A minibinder against a DUF3024 domain-containing protein from Paenibacillaceae

The surface covered by the binder ran from a helix and loop early in the chain of this DUF3024 protein, across several strands, to a largely hydrophobic C-terminal tail. The binder was a helical protein of 81 residues. All structures and outcomes described here were computed, and none was measured in a laboratory.

Target sequence: MLDAFTKKRIEKILENYIEKKIPEHLKNEFEIHYKFRGDTVTLSQERPGYMGRRFEYPIAQLRLQESYWKVYWQDSKKKWNFIDDIKPNKDFEKQLIEIDRNDVFWV

Starting binder sequence: HIERNSPEEARKMYRKLLSIIMKILEKLKEFKPFSGLDESTAKFIVSYSARKPELLLERLIQILGEEFSEENIRKAYNAVQ

A model of the two together, with the target as the first chain:
């Protein structure tokens, strides 16, 4: 179960990651957001969409299950699928590193 | 819209686009140095353009147009075709 202290620590990890992820000259063009819902964290980004409008698209979802963070990828049919390449792990930051370097999340 | 039905298909698309974009950025270096012509920027451009790769040139102009002329961006893009 995700307590308030752990949530605040994870938020700091995420904010630091987001700030470093976006190159300085692109900070006006690219936004990465996160959202907590219960024991779930969803990472998303704003991308170009219909008629020049920018829409928010999920990158990855981390679910805390039995003290382990499991990483999910959303397919083109909006279904969340567990990704076998990233084993469940108690360390949130390690899972974020795995998301960062796994190409599937960034298309 | 483009369907990504498996992680393998997504990875192949990412790698193909990244390779193309890196080559374009290398050509842009021939016009002037710019620290934003690095792999980090290329990865961002992949994410920004992946859903509509046919619009890659438009995305390059949008992202790099403050640093490079549209003409030079088109030249770099065409050199990789």
């Amino acid at each position: 179960m995700l307590d308030a202290f752990t949530k605040k620590r994870i938020e700091k990890i995420l904010e630091n990651y987001i700030e470093k992820k976006i190159p300085e000259h692109l900070k006006n063009e690219f936004e990465i957001h996160y959202k907590f819902r219960g024991d779930t964290v969803t990472l998303s980004q704003e991308r170009p969409g219909y008629m020049g409008r920018r829409f928010e698209y999920p990158i990855a979802q981390l679910r805390l299950q039995e003290s382990y963070w499991k990483v999910y990828w959303q397919d083109s049919k909006k279904k969340w699928n567990f990704i076998d390449d990233i084993k469940p792990n108690k360390d949130f930051e390690k899972q974020l590193i795995e998301i960062d370097r796994n190409d599937v999340f960034w298309v | 819209h483009i369907e990504r039905n498996s992680p393998e298909e997504a990875r192949k698309m990412y790698r193909k686009l990244l390779s193309i974009i890196m080559k374009i950025l290398e050509k842009l270096k021939e016009f002037k140095p710019f620290s934003g012509l690095d792999e980090s920027t290329a990865k961002f451009i992949v994410s920004y353009s992946a859903r509509k790769p046919e619009l890659l040139l438009e995305r390059l102009i949008q992202i790099l147009g403050e640093e490079f002329s549209e003409e030079n961006i088109r030249k770099a893009y065409n050199a990789v075709q």

At the start, the binder's N-terminal loop and first helix lay against target W73, S76 and the tail, while R11 and R15 formed salt bridges with target D85 and D103. Its second helix covered target H25, L26 and F30. Each variant carried mutations in the binder and was compared with the parent sequence, meaning the best design up to that point.

The R4G variant was set against the parent sequence, and its predicted binding was inferior. In the N-terminal loop, R4 had rested on target W73 and V107 and hydrogen-bonded through its backbone to target S76. The variant could not be placed reliably, so the fate of those contacts was unknown.

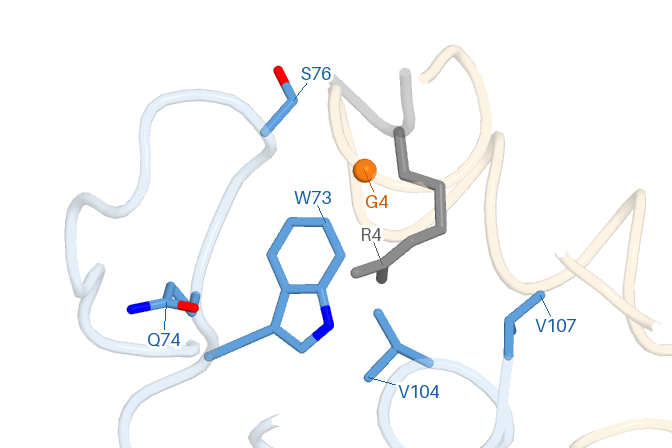
R4G beside target W73, S76 and V107, with the old side chain in gray, the new residue in orange and target residues in blue. The close-ups each come from a single predicted structure, whose polar contacts are dashed; the text follows the consensus of the predictions, so the two can differ.

For A10Y, the prediction came down to poorer binding. A10 in the first helix had sat against target V104. Tyrosine may have been too bulky there, although no dependable structure emerged to show it.

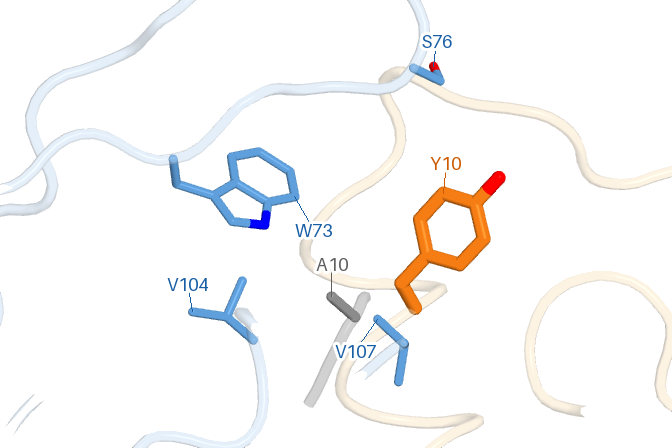
A10Y, laid onto the earlier design's pose, near target W73, V104 and V107.

The S47Y variant was expected to bind more weakly than the parent sequence. S47 in the second helix had hydrogen-bonded to the backbone of target W106. A large ring could plausibly disrupt that close approach, but the variant's placement was uncertain.

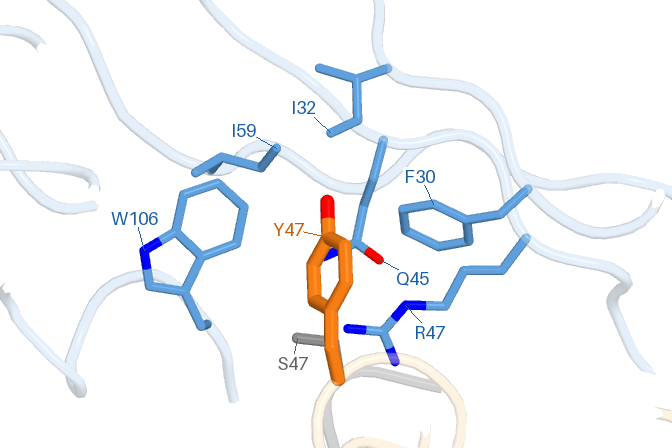
S47Y among target F30, Q45, R47 and W106.

Computation for R4T/S40H/R59L gave essentially unaltered binding. Besides replacing R4, it changed S40 and R59, which had only grazed target P23 and P48 from the second and third helices. With no reliable pose, contacts could not explain the result.

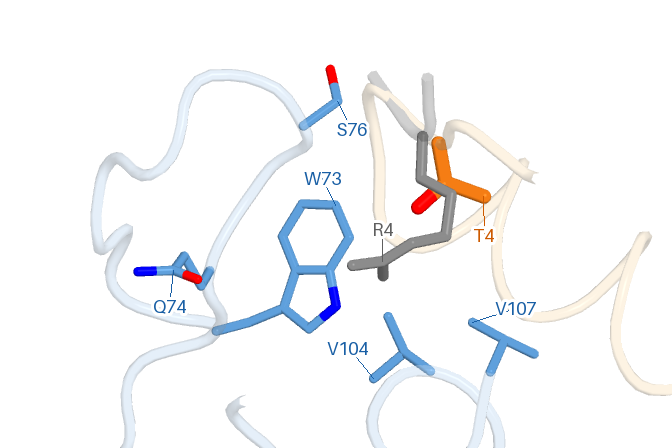
R4T near target W73, S76 and V107.

Set against the parent sequence, R4A/S40W was inferior in modelled binding. It removed the arginine from target W73 and V107 and added bulk at a position beside target P23. The complex was again poorly defined, and neither mutation could be blamed alone.

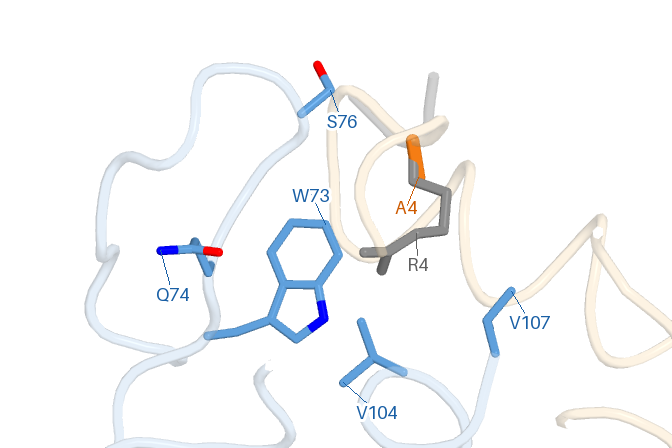
R4A near target W73, S76 and V107.

The verdict on K52E was greatly improved predicted binding. The lysine, in the loop after the second helix, had held no lasting contact. Glutamate formed a salt bridge with target R47, lay against target F55 and Y57, and hydrogen-bonded to that tyrosine. An acid probably suited the nearby arginine better than another positive charge, even though binder R15 lost its salt bridge and T41 its hydrogen bond. This variant became the parent sequence.

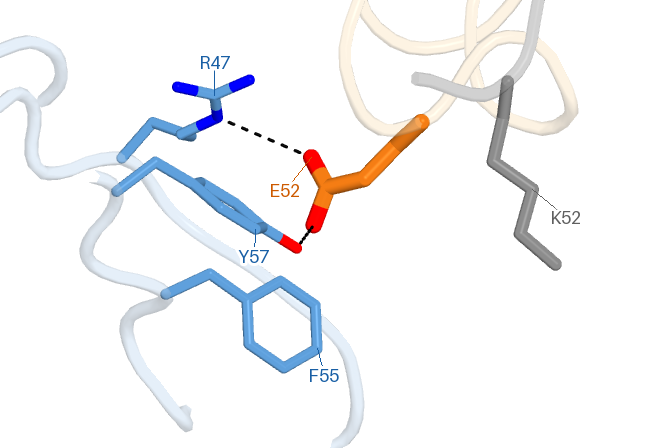
K52E with target R47, F55 and Y57.

For S6T/Y48A/E66K, binding was expected to be stronger than the parent's. Y48 in the second helix had contacted target F30, Q45, R47 and the E31 backbone. Alanine stayed on target F30 and made a backbone hydrogen bond to target R47, perhaps because the helix could settle closer. Binder position 6 still only brushed target W73, and position 66 left target H25. The individual effects were not separated, and all three mutations were carried forward.

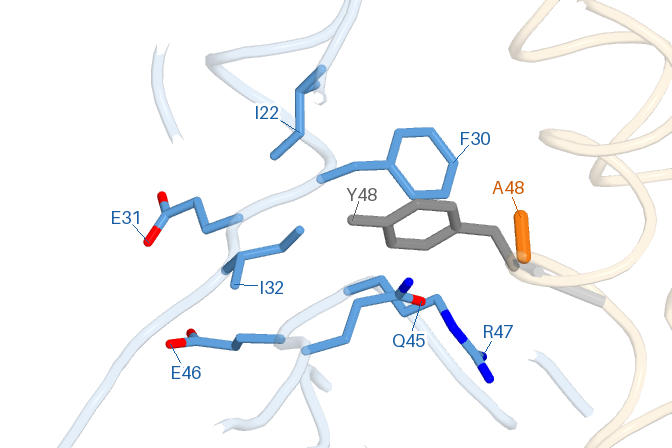
Y48A among target F30, E31, Q45 and R47.

Computation for R11W/L55F/R59D gave much weaker binding. W11 gave up the salt bridge to target D85. R59 had lain on target F30 and hydrogen-bonded to the target P48 backbone, whereas aspartate scarcely reached that proline. New packing of binder F55 on target Y50 apparently did not compensate.

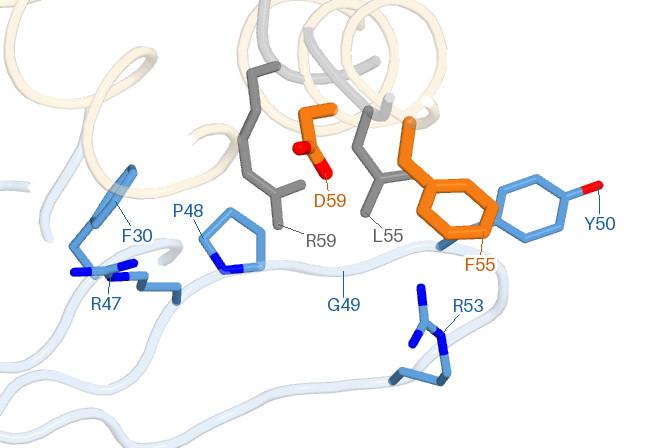
R59D and L55F near target F30, R47, P48 and Y50.

The S40T variant was compared with the parent sequence, and its predicted binding was far superior. Serine had made no steady contact, while threonine packed against target P23. Its extra methyl group probably suited the nonpolar proline ring. Binder R59 and I63 also settled onto target P48, so a wider adjustment may have contributed. The mutation was kept.

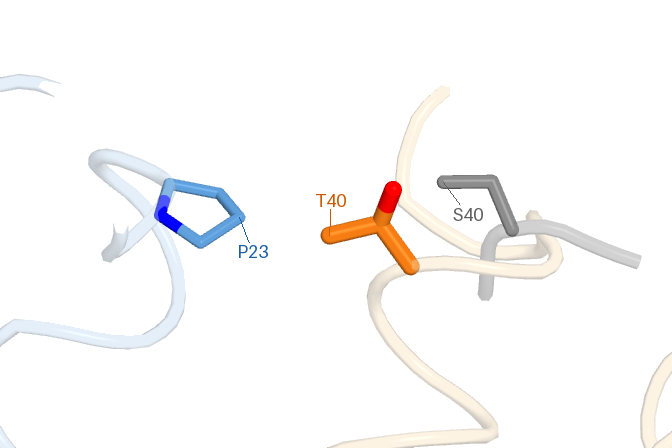
S40T beside target P23.

For R4F/N5D/Y14G, the prediction came down to poorer binding. F4 added contacts with target W73 and S76, and D5 preserved a hydrogen bond to that serine. Glycine, however, removed the first-helix ring that had covered target D103, W106 and V107, and binder T40 slipped off target P23. The parent sequence stood.

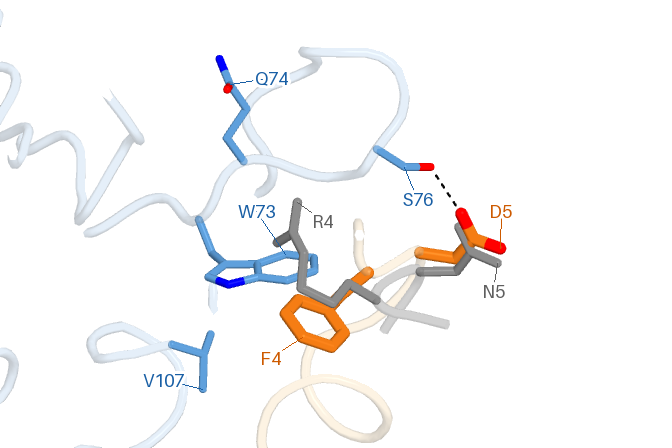
R4F and N5D with target W73, S76 and V107.

The T6S/F44I variant was expected to bind far more weakly than the parent sequence. F44 in the second helix had spanned target K21, I22, P23, L26 and F30, and isoleucine reached all but the lysine. Since binder position 6 remained marginal, the likelier cause was a poorer fit of the branched side chain where a flat ring had been.

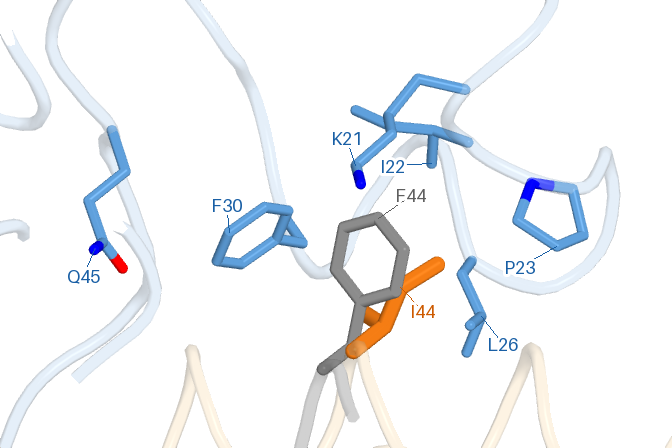
F44I among target K21, I22, P23, L26 and F30.

Computation for T41S/A50Y/K66H gave much weaker binding. T41 in the second helix had hydrogen-bonded to target H25 and leaned on target L26, and serine did neither. Binder Y50 stayed on target V107 and binder H66 engaged target H25, but F34 and T40 of the binder lost their packing. Loosening around the second helix was a plausible cause, though no mutation was isolated.

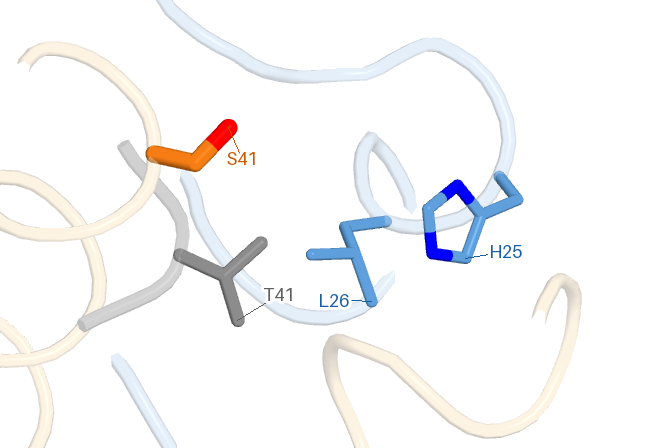
T41S beside target H25 and L26.

Set against the parent sequence, R4F/N5D was superior in predicted binding. In this parent, R4 packed only on target V107. Phenylalanine touched both target W73 and V107, a pair suited to an aromatic ring, and its backbone bonded to that of target S76. D5 retained the hydrogen bond to the same serine. Both mutations were carried forward, and the comparison singled out Y14G as the harmful part of R4F/N5D/Y14G.

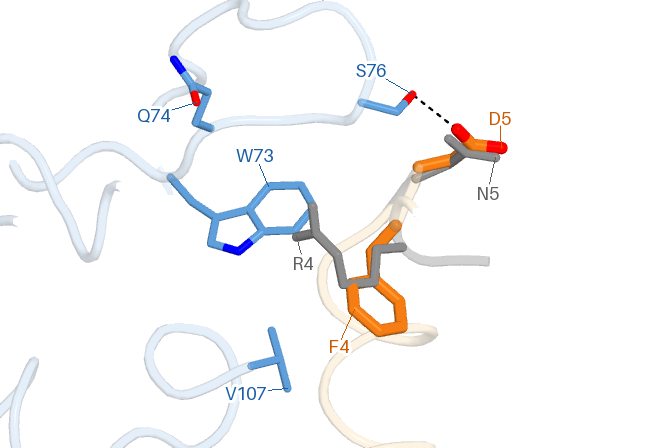
R4F and N5D with target W73, Q74, S76 and V107.

The verdict on F44R was much poorer predicted binding. Of the target patch that phenylalanine had covered, arginine retained only P23. A flexible, charged side chain was presumably a poor partner for target I22, L26 and F30.

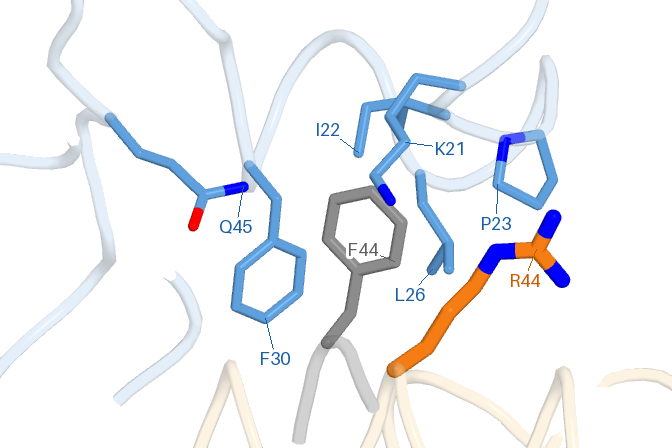
F44R among target I22, P23, L26 and F30.

For F4S/F44W/A48Y, binding was expected to be far weaker than the parent's. S4 lost target V107. Yet W44 held the whole phenylalanine patch and added target I32, while Y48 extended to target R47 and P48. Broader contact did not ensure a better fit, and crowding, the loss at position 4 or both may have been responsible.

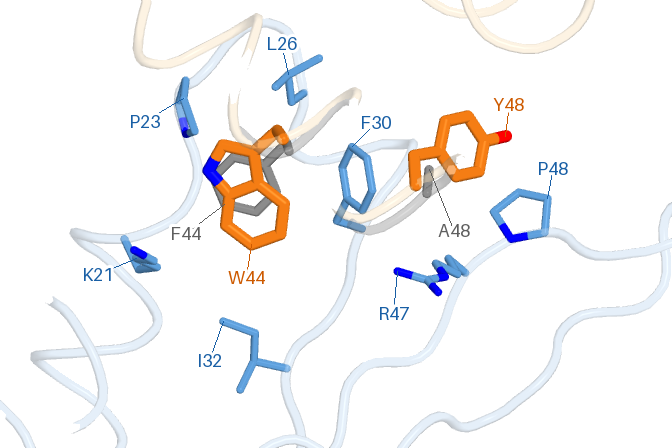
F44W and A48Y near target L26, F30, I32, R47 and P48.

Computation for Y14K/S47N/K66N gave much weaker binding. K14 hydrogen-bonded to the backbone of target D103 and W106 but no longer packed on the tryptophan. N47 traded hydrogen bonds with target Q45 and R47 for contact with target W106, and N66 touched target H25. Binder R15 also lost its salt bridge, so several losses could have contributed.

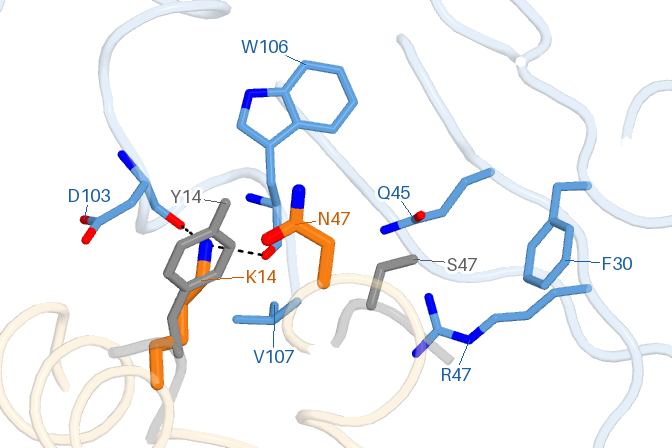
Y14K and S47N near target Q45, R47, D103 and W106.

The D5N/Y14K/R51Q variant was compared with the parent sequence, and its modelled binding was far inferior. N5 kept the bond to target S76, but K14 replaced the tyrosine's packing with a hydrogen bond to the target V104 backbone. In the loop after the second helix, Q51 lost the arginine's hold on target Y57 and V107. Reduced coverage of the tail was a likely explanation.

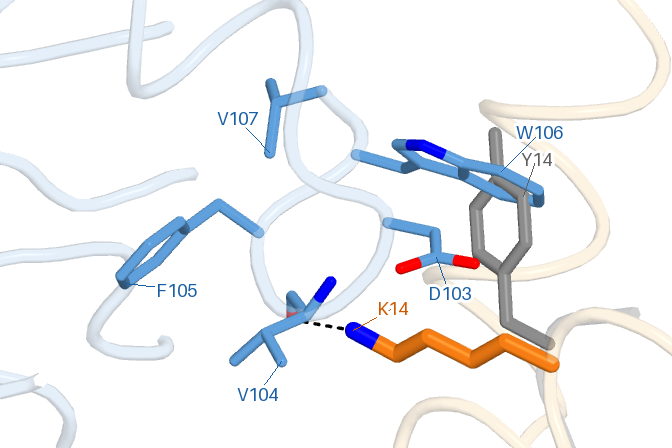
Y14K beside target D103, V104, W106 and V107.

For R11H, the prediction left binding about unchanged. The first helix exchanged a salt bridge to target D85 and packing on target V104 for a hydrogen bond to target D103. This suggested that another polar contact could stand in for the salt bridge. The parent sequence was retained.

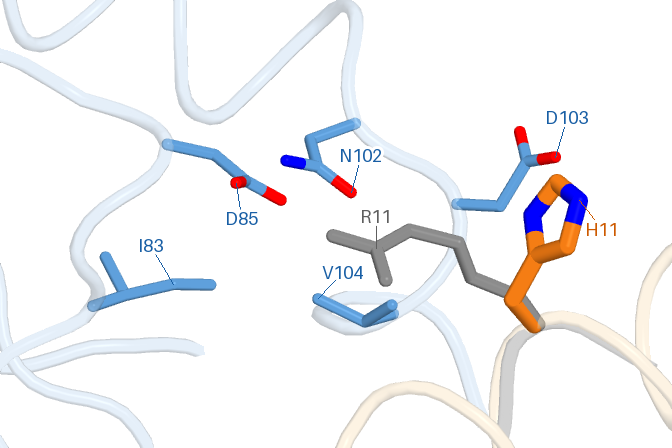
R11H near target D85, D103 and V104.

The H1M/F4K/Y14V variant was expected to bind more weakly than the parent sequence. Binder position 1 had little contact before or after. K4 gained a hydrogen bond to the target Q74 backbone but left target W73. V14 touched the same target residues as tyrosine, though probably over less surface. The loss of either aromatic ring could have mattered.

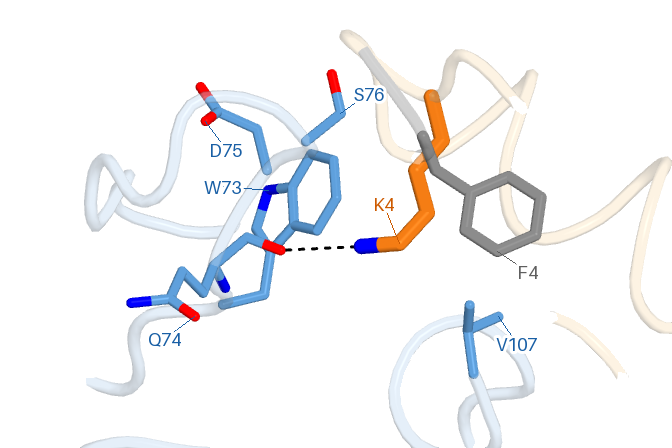
F4K with target W73, Q74, S76 and V107.

The best design overall carried R4F/N5D/S6T/S40T/Y48A/K52E/E66K. Its predicted binding was far better than that of the starting sequence, and its interface was modelled with confidence.

Final binder sequence: HIEFDTPEEARKMYRKLLSIIMKILEKLKEFKPFSGLDETTAKFIVSASAREPELLLERLIQILGKEFSEENIRKAYNAVQ

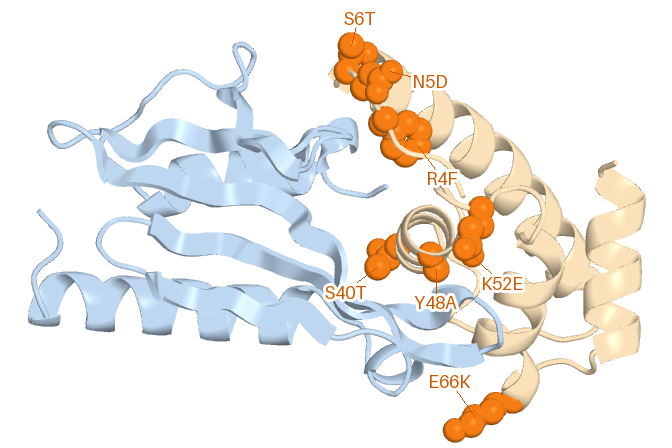
The whole final complex, with the target in pale blue, the binder in pale orange and side chains that differ from the start as orange spheres.

The predictions favored a binder that covered two largely hydrophobic patches. On the one around target P23, L26 and F30, they favored phenylalanine at binder position 44, supported by threonines at 40 and 41 and a small alanine at 48. Arginine at 44 was strongly disfavored, as were the combinations containing isoleucine or tryptophan there. On the other, formed by target W73 and the tail, they favored tyrosine at 14, alanine at 10, and phenylalanine at 4 together with aspartate at 5, the latter two hydrogen-bonding to target S76. Every variant that replaced Y14 fared worse, as did those with glycine at 4 or tyrosine at 10 or 47.

Around these patches, the preferred design used binder S47, R51 and R59 for hydrogen bonds and R11 and R15 for salt bridges, although histidine served about as well at 11. At position 52 the predictions strongly favored glutamate over lysine, even though its salt bridge to target R47 was not among the steady contacts of the final model.